The target is acetone carboxylase from Actinomycetes, possibly a single domain of it.

Target sequence: MVEELAVQCSAKGCRAAAAWALEWNNPKLHAPDYRKTWLACDQHRETLGTFLELRGFLREVTEFHPTP

Starting nanobody (VHH) binder, numbered sequentially rather than by an antibody scheme: QVKLQESGGGLVQPGGSLRLSCASSVPIFTFDKLGWYRQAPGKQRELVAGISSERRTMYADSVKGRFTISRDDAKNTVFLQMNSLTTEDTAVYYCNAADEEDDRFEEYWGQGTQVTVSS

This is the structural model for those sequences.
Amino acid sequence: MVEELAVQCSAKGCRAAAAWALEWNNPKLHAPDYRKTWLACDQHRETLGTFLELRGFLREVTEFHPTP
Amino acid sequence: QVKLQESGGGLVQPGGSLRLSCASSVPIFTFDKLGWYRQAPGKQRELVAGISSERRTMYADSVKGRFTISRDDAKNTVFLQMNSLTTEDTAVYYCNAADEEDDRFEEYWGQGTQVTVSS
Repeated sequence: MVEELAVQCSAKGCRAAAAWALEWNNPKLHAPDYRKTWLACDQHRETLGTFLELRGFLREVTEFHPTP
Repeated sequence: QVKLQESGGGLVQPGGSLRLSCASSVPIFTFDKLGWYRQAPGKQRELVAGISSERRTMYADSVKGRFTISRDDAKNTVFLQMNSLTTEDTAVYYCNAADEEDDRFEEYWGQGTQVTVSS
């Protein structure tokens, strides 16, 4: 079966389609205006977001809509 | 293989206290985040408390001032002290650990321990 190019959740081992985008920055590694993006399904949105927020990395959470 | 085991749950009267423990099969300093989540029947799982490797903490608004998360790296254990319990705190409590390596989020869950607040 041909694997579809699904934009998947960034949690390791999760194959669910992403529904959220979490933009983040690690100040020790990134320039202040650099943004890195993790994608999250509904089940992992909170745990990925909490991980980034607790460490001070989280900058923005938006709904993710794959291209129409 | 990472294994997390919760203990300390049980039946308690309103106003009472419980202390939950979560023992890890690997050193807990290897995780970037440790935390407690809970899920009551018919509800979504929710964050209760989190603690980072730098010991930064966060709490759900519903538990602030009543619950305290802590960690003991020497014992590979994370704790949740729960005071002034109400029936609204009745749930299965899950230990959670997470890290990031090579731009990948990885998390681990315990099997859960039941907390029941009932007169």

All structures and effects on binding described here come from computational prediction, and none from laboratory measurement.

## Round 1: D99V

With D99V, predicted binding goes up. Binder position 99 lies in CDR3, and both aspartate and valine only graze F51 on the target's helix. No new contact explains the gain, although removing a charge from beside an aromatic ring may reduce the cost of shedding water. The V99 design becomes the parent for subsequent substitutions.

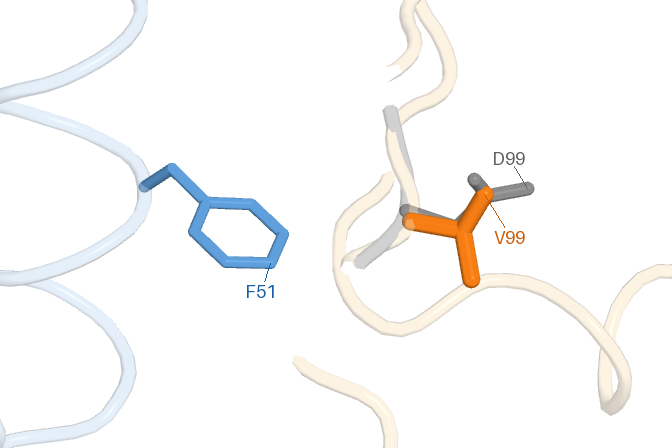
D99V beside target F51, with the old side chain in gray, the new one in orange and target residues in blue. Only one of the repeated predictions is pictured each time, with dashes for its possible hydrogen bonds; the text counts only contacts that most of the models share.

## Round 2: S53R

The S53R mutant looks like a step backward in the prediction. Binder S53, in CDR2, has no consistent contact with the target. Arginine brings a positive charge close to target R55, and the neighboring binder residue E54 loses its salt bridge to R55. Repulsion and the lost pairing probably both contribute, and S53 is retained.

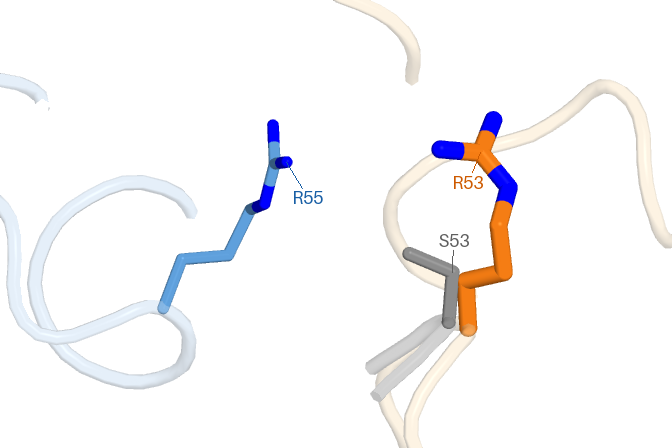
S53R shown with target R55.

## Round 3: V99I

With V99I, the binder is expected to engage the target as before. Isoleucine, like valine, only brushes target F51, so the extra carbon finds little to rest against. Elsewhere, binder R104 gains a hydrogen bond to the backbone of target S10, without a clear benefit. The parent keeps V99.

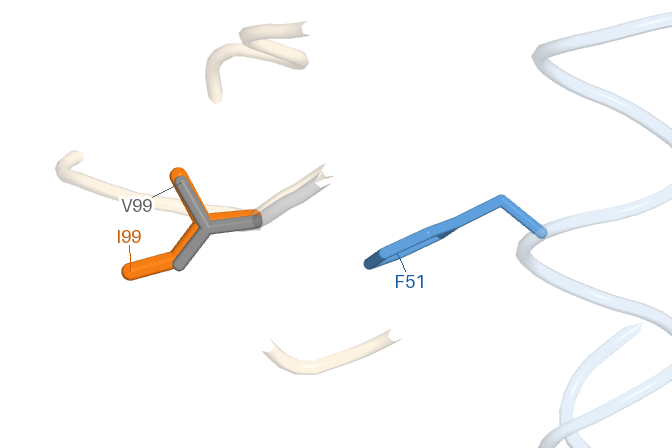
V99I shown with target F51.

## Round 4: R56Y

The binder bearing R56Y underperforms the parent in predicted binding. Binder R56, in CDR2, donates a hydrogen bond to the backbone of target L54, near the end of the helix. Tyrosine loses this bond and makes only slight contact with L54. A long, flexible donor seems better suited to reaching that backbone than a rigid ring, and R56 stays.

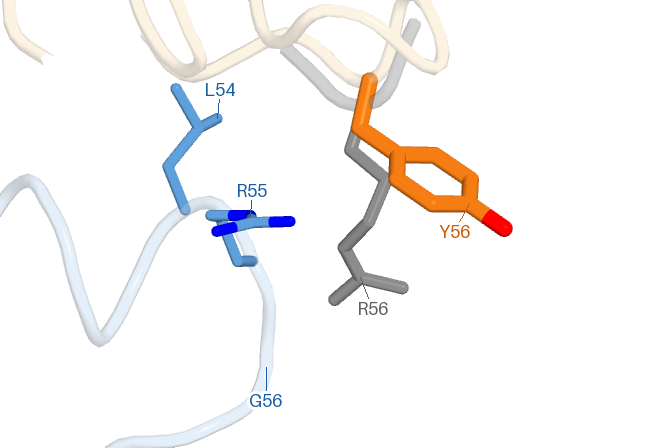
R56Y shown with target L54, R55 and G56.

## Round 5: S52L

For S52L, predicted affinity is much worse. Binder S52, in CDR2, sits against target L54, whereas the leucine variant cannot be placed reliably on the target, so its contacts are unknown. Although leucine would match L54 chemically, the likely difficulty is that the space suits only a small side chain. The substitution is dropped.

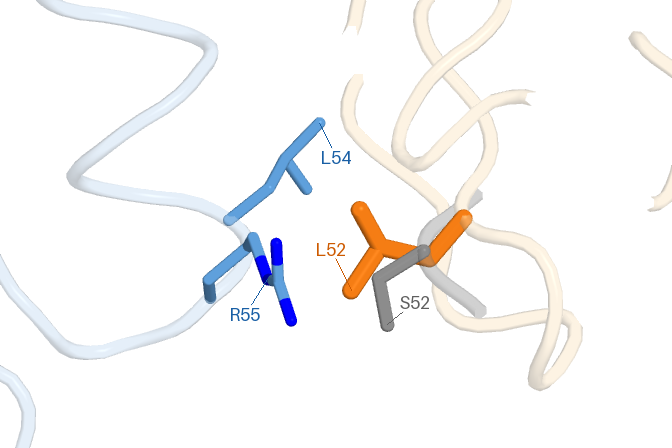
S52L shown with target L54 and R55.

## Round 6: E54R

With E54R, computed binding goes down. In the parent, binder E54 of CDR2 forms a salt bridge with target R55. Arginine gives up that bridge and lies against K28, another positive residue, in a target loop. Together with round 2, this suggests that the basic patch facing CDR2 disfavors added positive charge. E54 is kept.

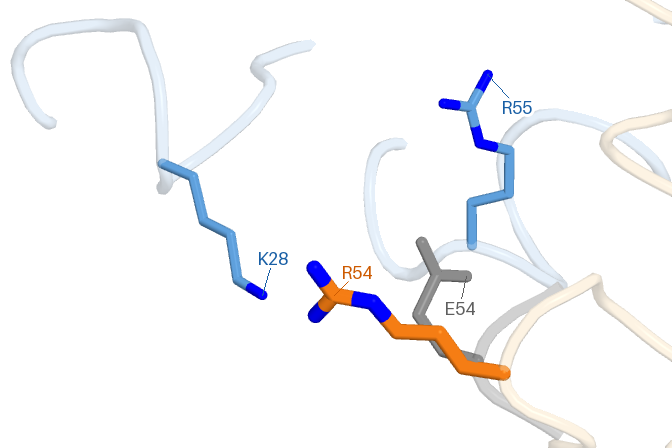
E54R shown with target K28 and R55.

## Round 7: E54F

The E54F mutant looks like a large step backward in the model. Phenylalanine cannot form the salt bridge that binder E54 makes with target R55, and no dependable binding arrangement emerges. Because a neutral replacement also fares poorly, repulsion alone cannot account for the results at this position. The acidic group itself appears valuable, and bulk may add a further penalty. The parent is unchanged.

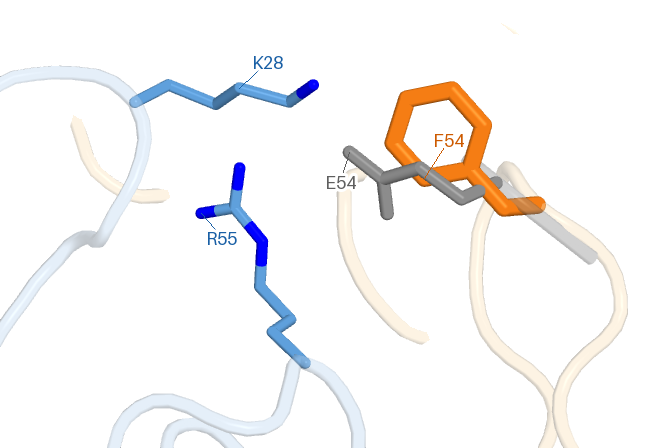
E54F shown with target K28 and R55.

## Round 8: D32E

With D32E, the binder is predicted to bind about as readily as before. At this CDR1 position, either acid rests against target F51 and R55 and forms a salt bridge with R55, so the extra length seems tolerated. Hydrogen bonds also appear from binder D103 to target W38, and from binder R104 to the backbone of target S10 and A11, but bring no clear advantage. D32 remains.

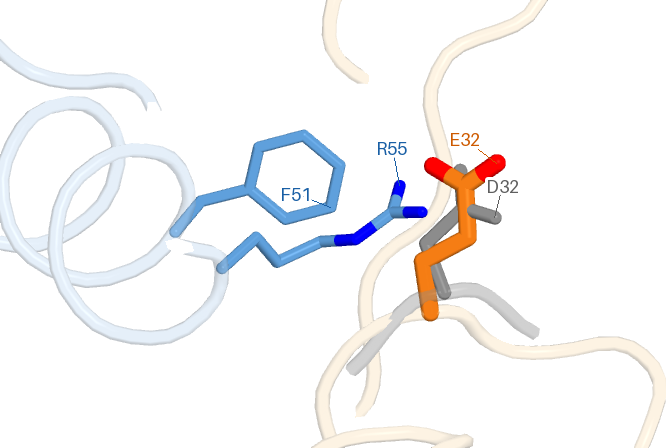
D32E shown with target F51 and R55.

## Round 9: R104E

The binder bearing R104E performs like the parent in the prediction. Whether arginine or glutamate, this CDR3 residue makes only glancing contact with target S10, K12 and W38. Glutamate forms no salt bridge with K12, which may explain why reversing the charge matters so little. R104 is retained.

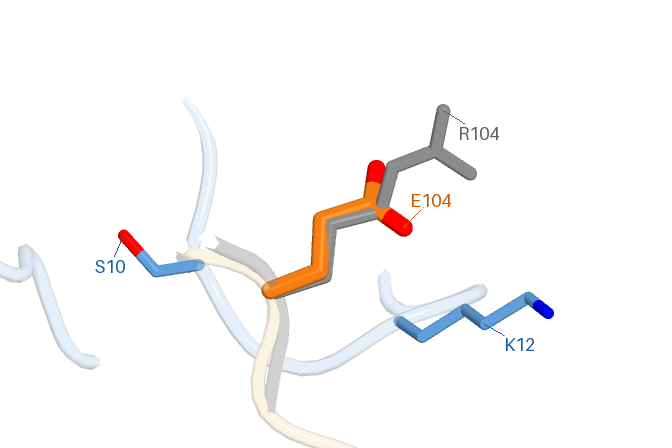
R104E shown with target S10 and K12.

## Round 10: V99A

For V99A, predicted affinity is maintained. Alanine in this CDR3 position remains at the fringe of target F51, as valine does. Since alanine, valine and isoleucine behave alike, the gain in round 1 more plausibly comes from removing aspartate than from a particular hydrophobic fit. V99 stays in the parent.

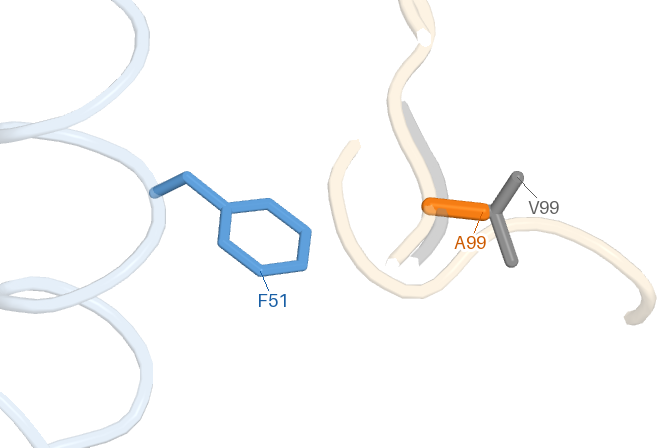
V99A shown with target F51.

## Round 11: F105M

With F105M, predicted binding goes up sharply. Binder F105, in CDR3, lies against target A11, the strand residue W38 and the helix residues T47, L48 and F51, while its backbone hydrogen-bonds to that of target K12. Methionine gives up the A11 contact, keeps the rest and adds a backbone-to-backbone hydrogen bond with target S10. Its flexible side chain may fill this largely hydrophobic site while letting CDR3 align better with the target loop.

The polar contacts also rearrange. Binder E54 switches its salt bridge from target R55 to K28, binder E100 pairs with R55, and binder D103 gains a hydrogen bond to target W38. Any of these may share in the improvement. The M105 design becomes the parent.

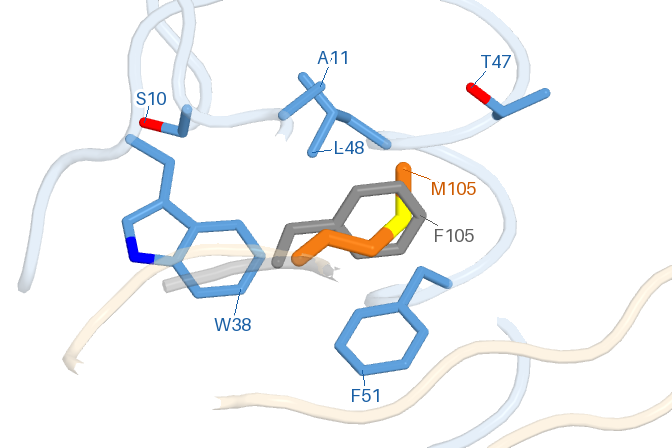
F105M shown with target S10, A11, W38, T47, L48 and F51.

## Round 12: E106R

The E106R mutant looks essentially level with the parent in predicted binding. Binder E106, in CDR3, lies along target K12 and forms a salt bridge with it. Arginine keeps the contact but places like charges together. Binder E101 and D102 now form salt bridges with K12, which probably offsets the loss. The substitution is not carried forward.

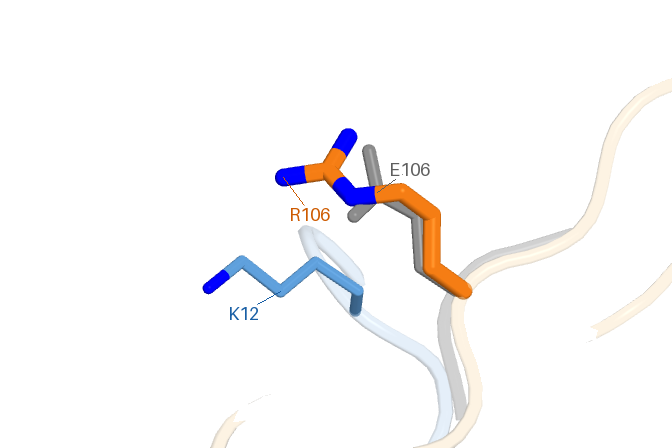
E106R shown with target K12.

## Round 13: E106Q

With E106Q, the binder is again expected to bind as the parent does. Glutamine stays against target K12 without the salt bridge, and binder E101 and D102 once more pair with the lysine. Both variants at position 106 suggest that this acidic CDR3 can supply K12 with alternative partners. E106 is kept.

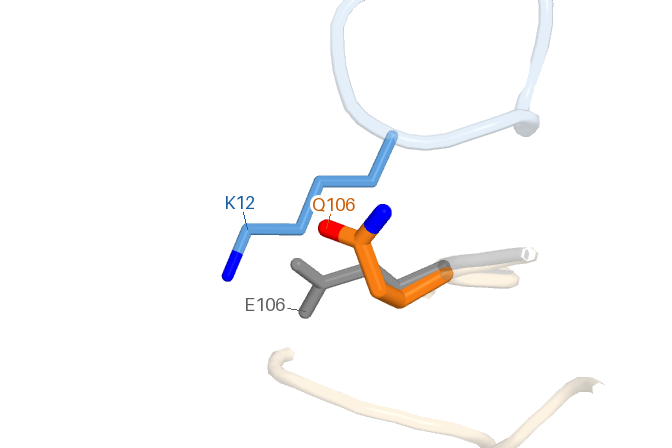
E106Q shown with target K12.

## Round 14: M58L

The binder bearing M58L matches the parent in computed binding. Binder M58, in CDR2, rests on the target helix at T50, E53 and L54, whereas the shorter, branched leucine only skims these residues. Close contact here therefore seems to contribute little. M58 remains.

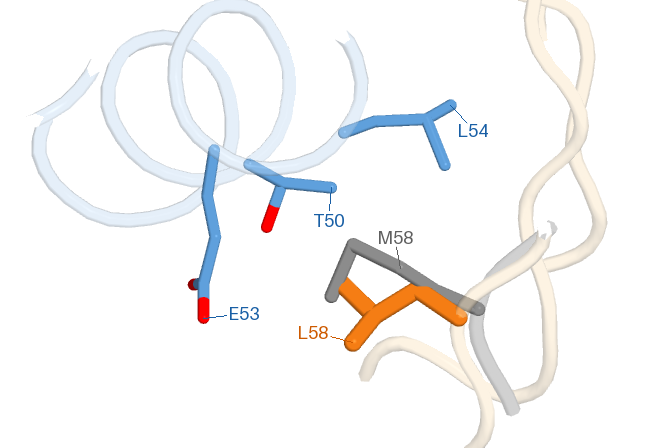
M58L shown with target T50, E53 and L54.

## Round 15: E107N

For E107N, predicted affinity is much worse. Binder E107, in CDR3, lies against target T47, and the asparagine variant yields no trustworthy placement on the target. That modest contact does not explain so large an effect. The shorter, neutral side chain may fail to support the CDR3 conformation or to reach nearby target H44, but both explanations are tentative. E107 is retained.

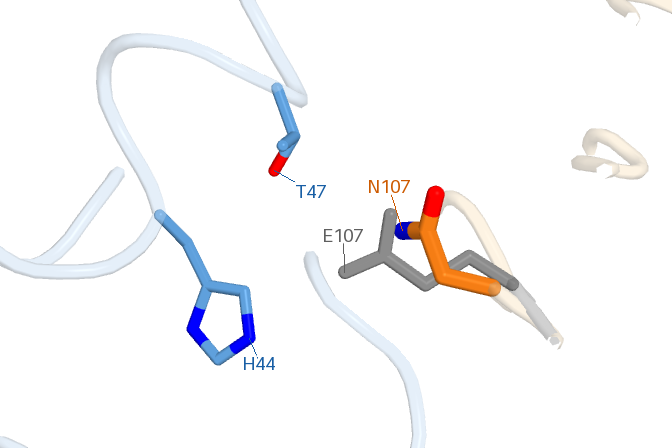
E107N laid onto the parent's pose, shown with target H44 and T47.

## Round 16: K33V

With K33V, predicted binding goes up. Binder K33, in CDR1, lies against target F51 and L54 without forming a salt bridge. Valine preserves those contacts and also touches target R55. A compact nonpolar group plausibly suits this hydrophobic helix face better, and it removes a positive charge from the vicinity of R55. Elsewhere, the backbone of binder framework residue L47 gains a hydrogen bond to target E46, and binder E107 gains one to target H44. The substitution is kept.

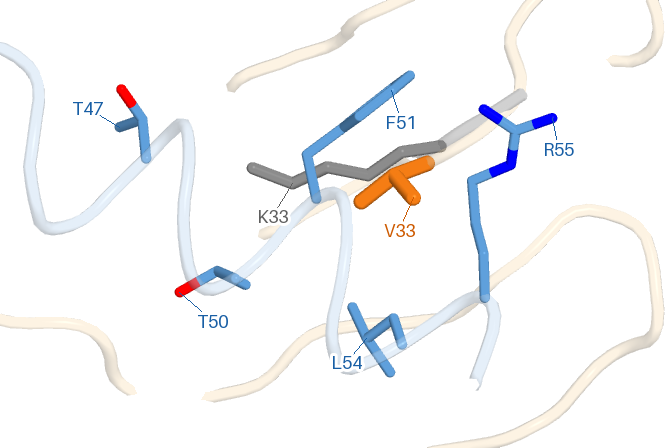
K33V shown with target T47, T50, F51, L54 and R55.

## Final design and target preferences

The best design combines D99V, F105M and K33V. It is predicted to bind far better than the starting nanobody, and its interface is modelled with confidence.

Final sequence: QVKLQESGGGLVQPGGSLRLSCASSVPIFTFDVLGWYRQAPGKQRELVAGISSERRTMYADSVKGRFTISRDDAKNTVFLQMNSLTTEDTAVYYCNAAVEEDDRMEEYWGQGTQVTVSS

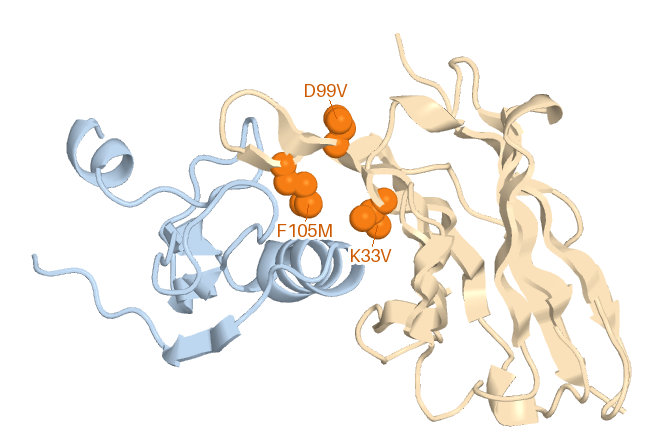
The final complex, with the target in pale blue, the binder in pale orange and side chains that differ from the start as orange spheres.

The predictions favor nonpolar side chains of suitable size over the target surface formed by W38, T47, L48, F51 and L54. On the binder, that means flexible methionine at 105, with its backbone bonded to target S10 and K12, compact valine at 33, and alanine, valine or isoleucine at 99. Binder A98 and the framework residues Y37, L47 and W109 also cover the helix, but are not varied.

Around this core, the predictions favor acids facing the target's basic residues. Binder D32 and E100 pair with target R55, binder E54 with target K28, and binder D103 with target K36, although only positions 32 and 54 are tested. Glutamate at binder position 107, a small residue at 52 and arginine at 56 are also preferred, even though the R56 hydrogen bond is not evident in the final complex. Binder positions 58, 104 and 106 tolerate the substitutions tried.

The modelled outcomes argue against positive charge at binder positions 53 and 54, and against lysine at 33, aspartate at 99 or tyrosine at 56. The largest predicted losses come from leucine at 52, phenylalanine at 54 and asparagine at 107.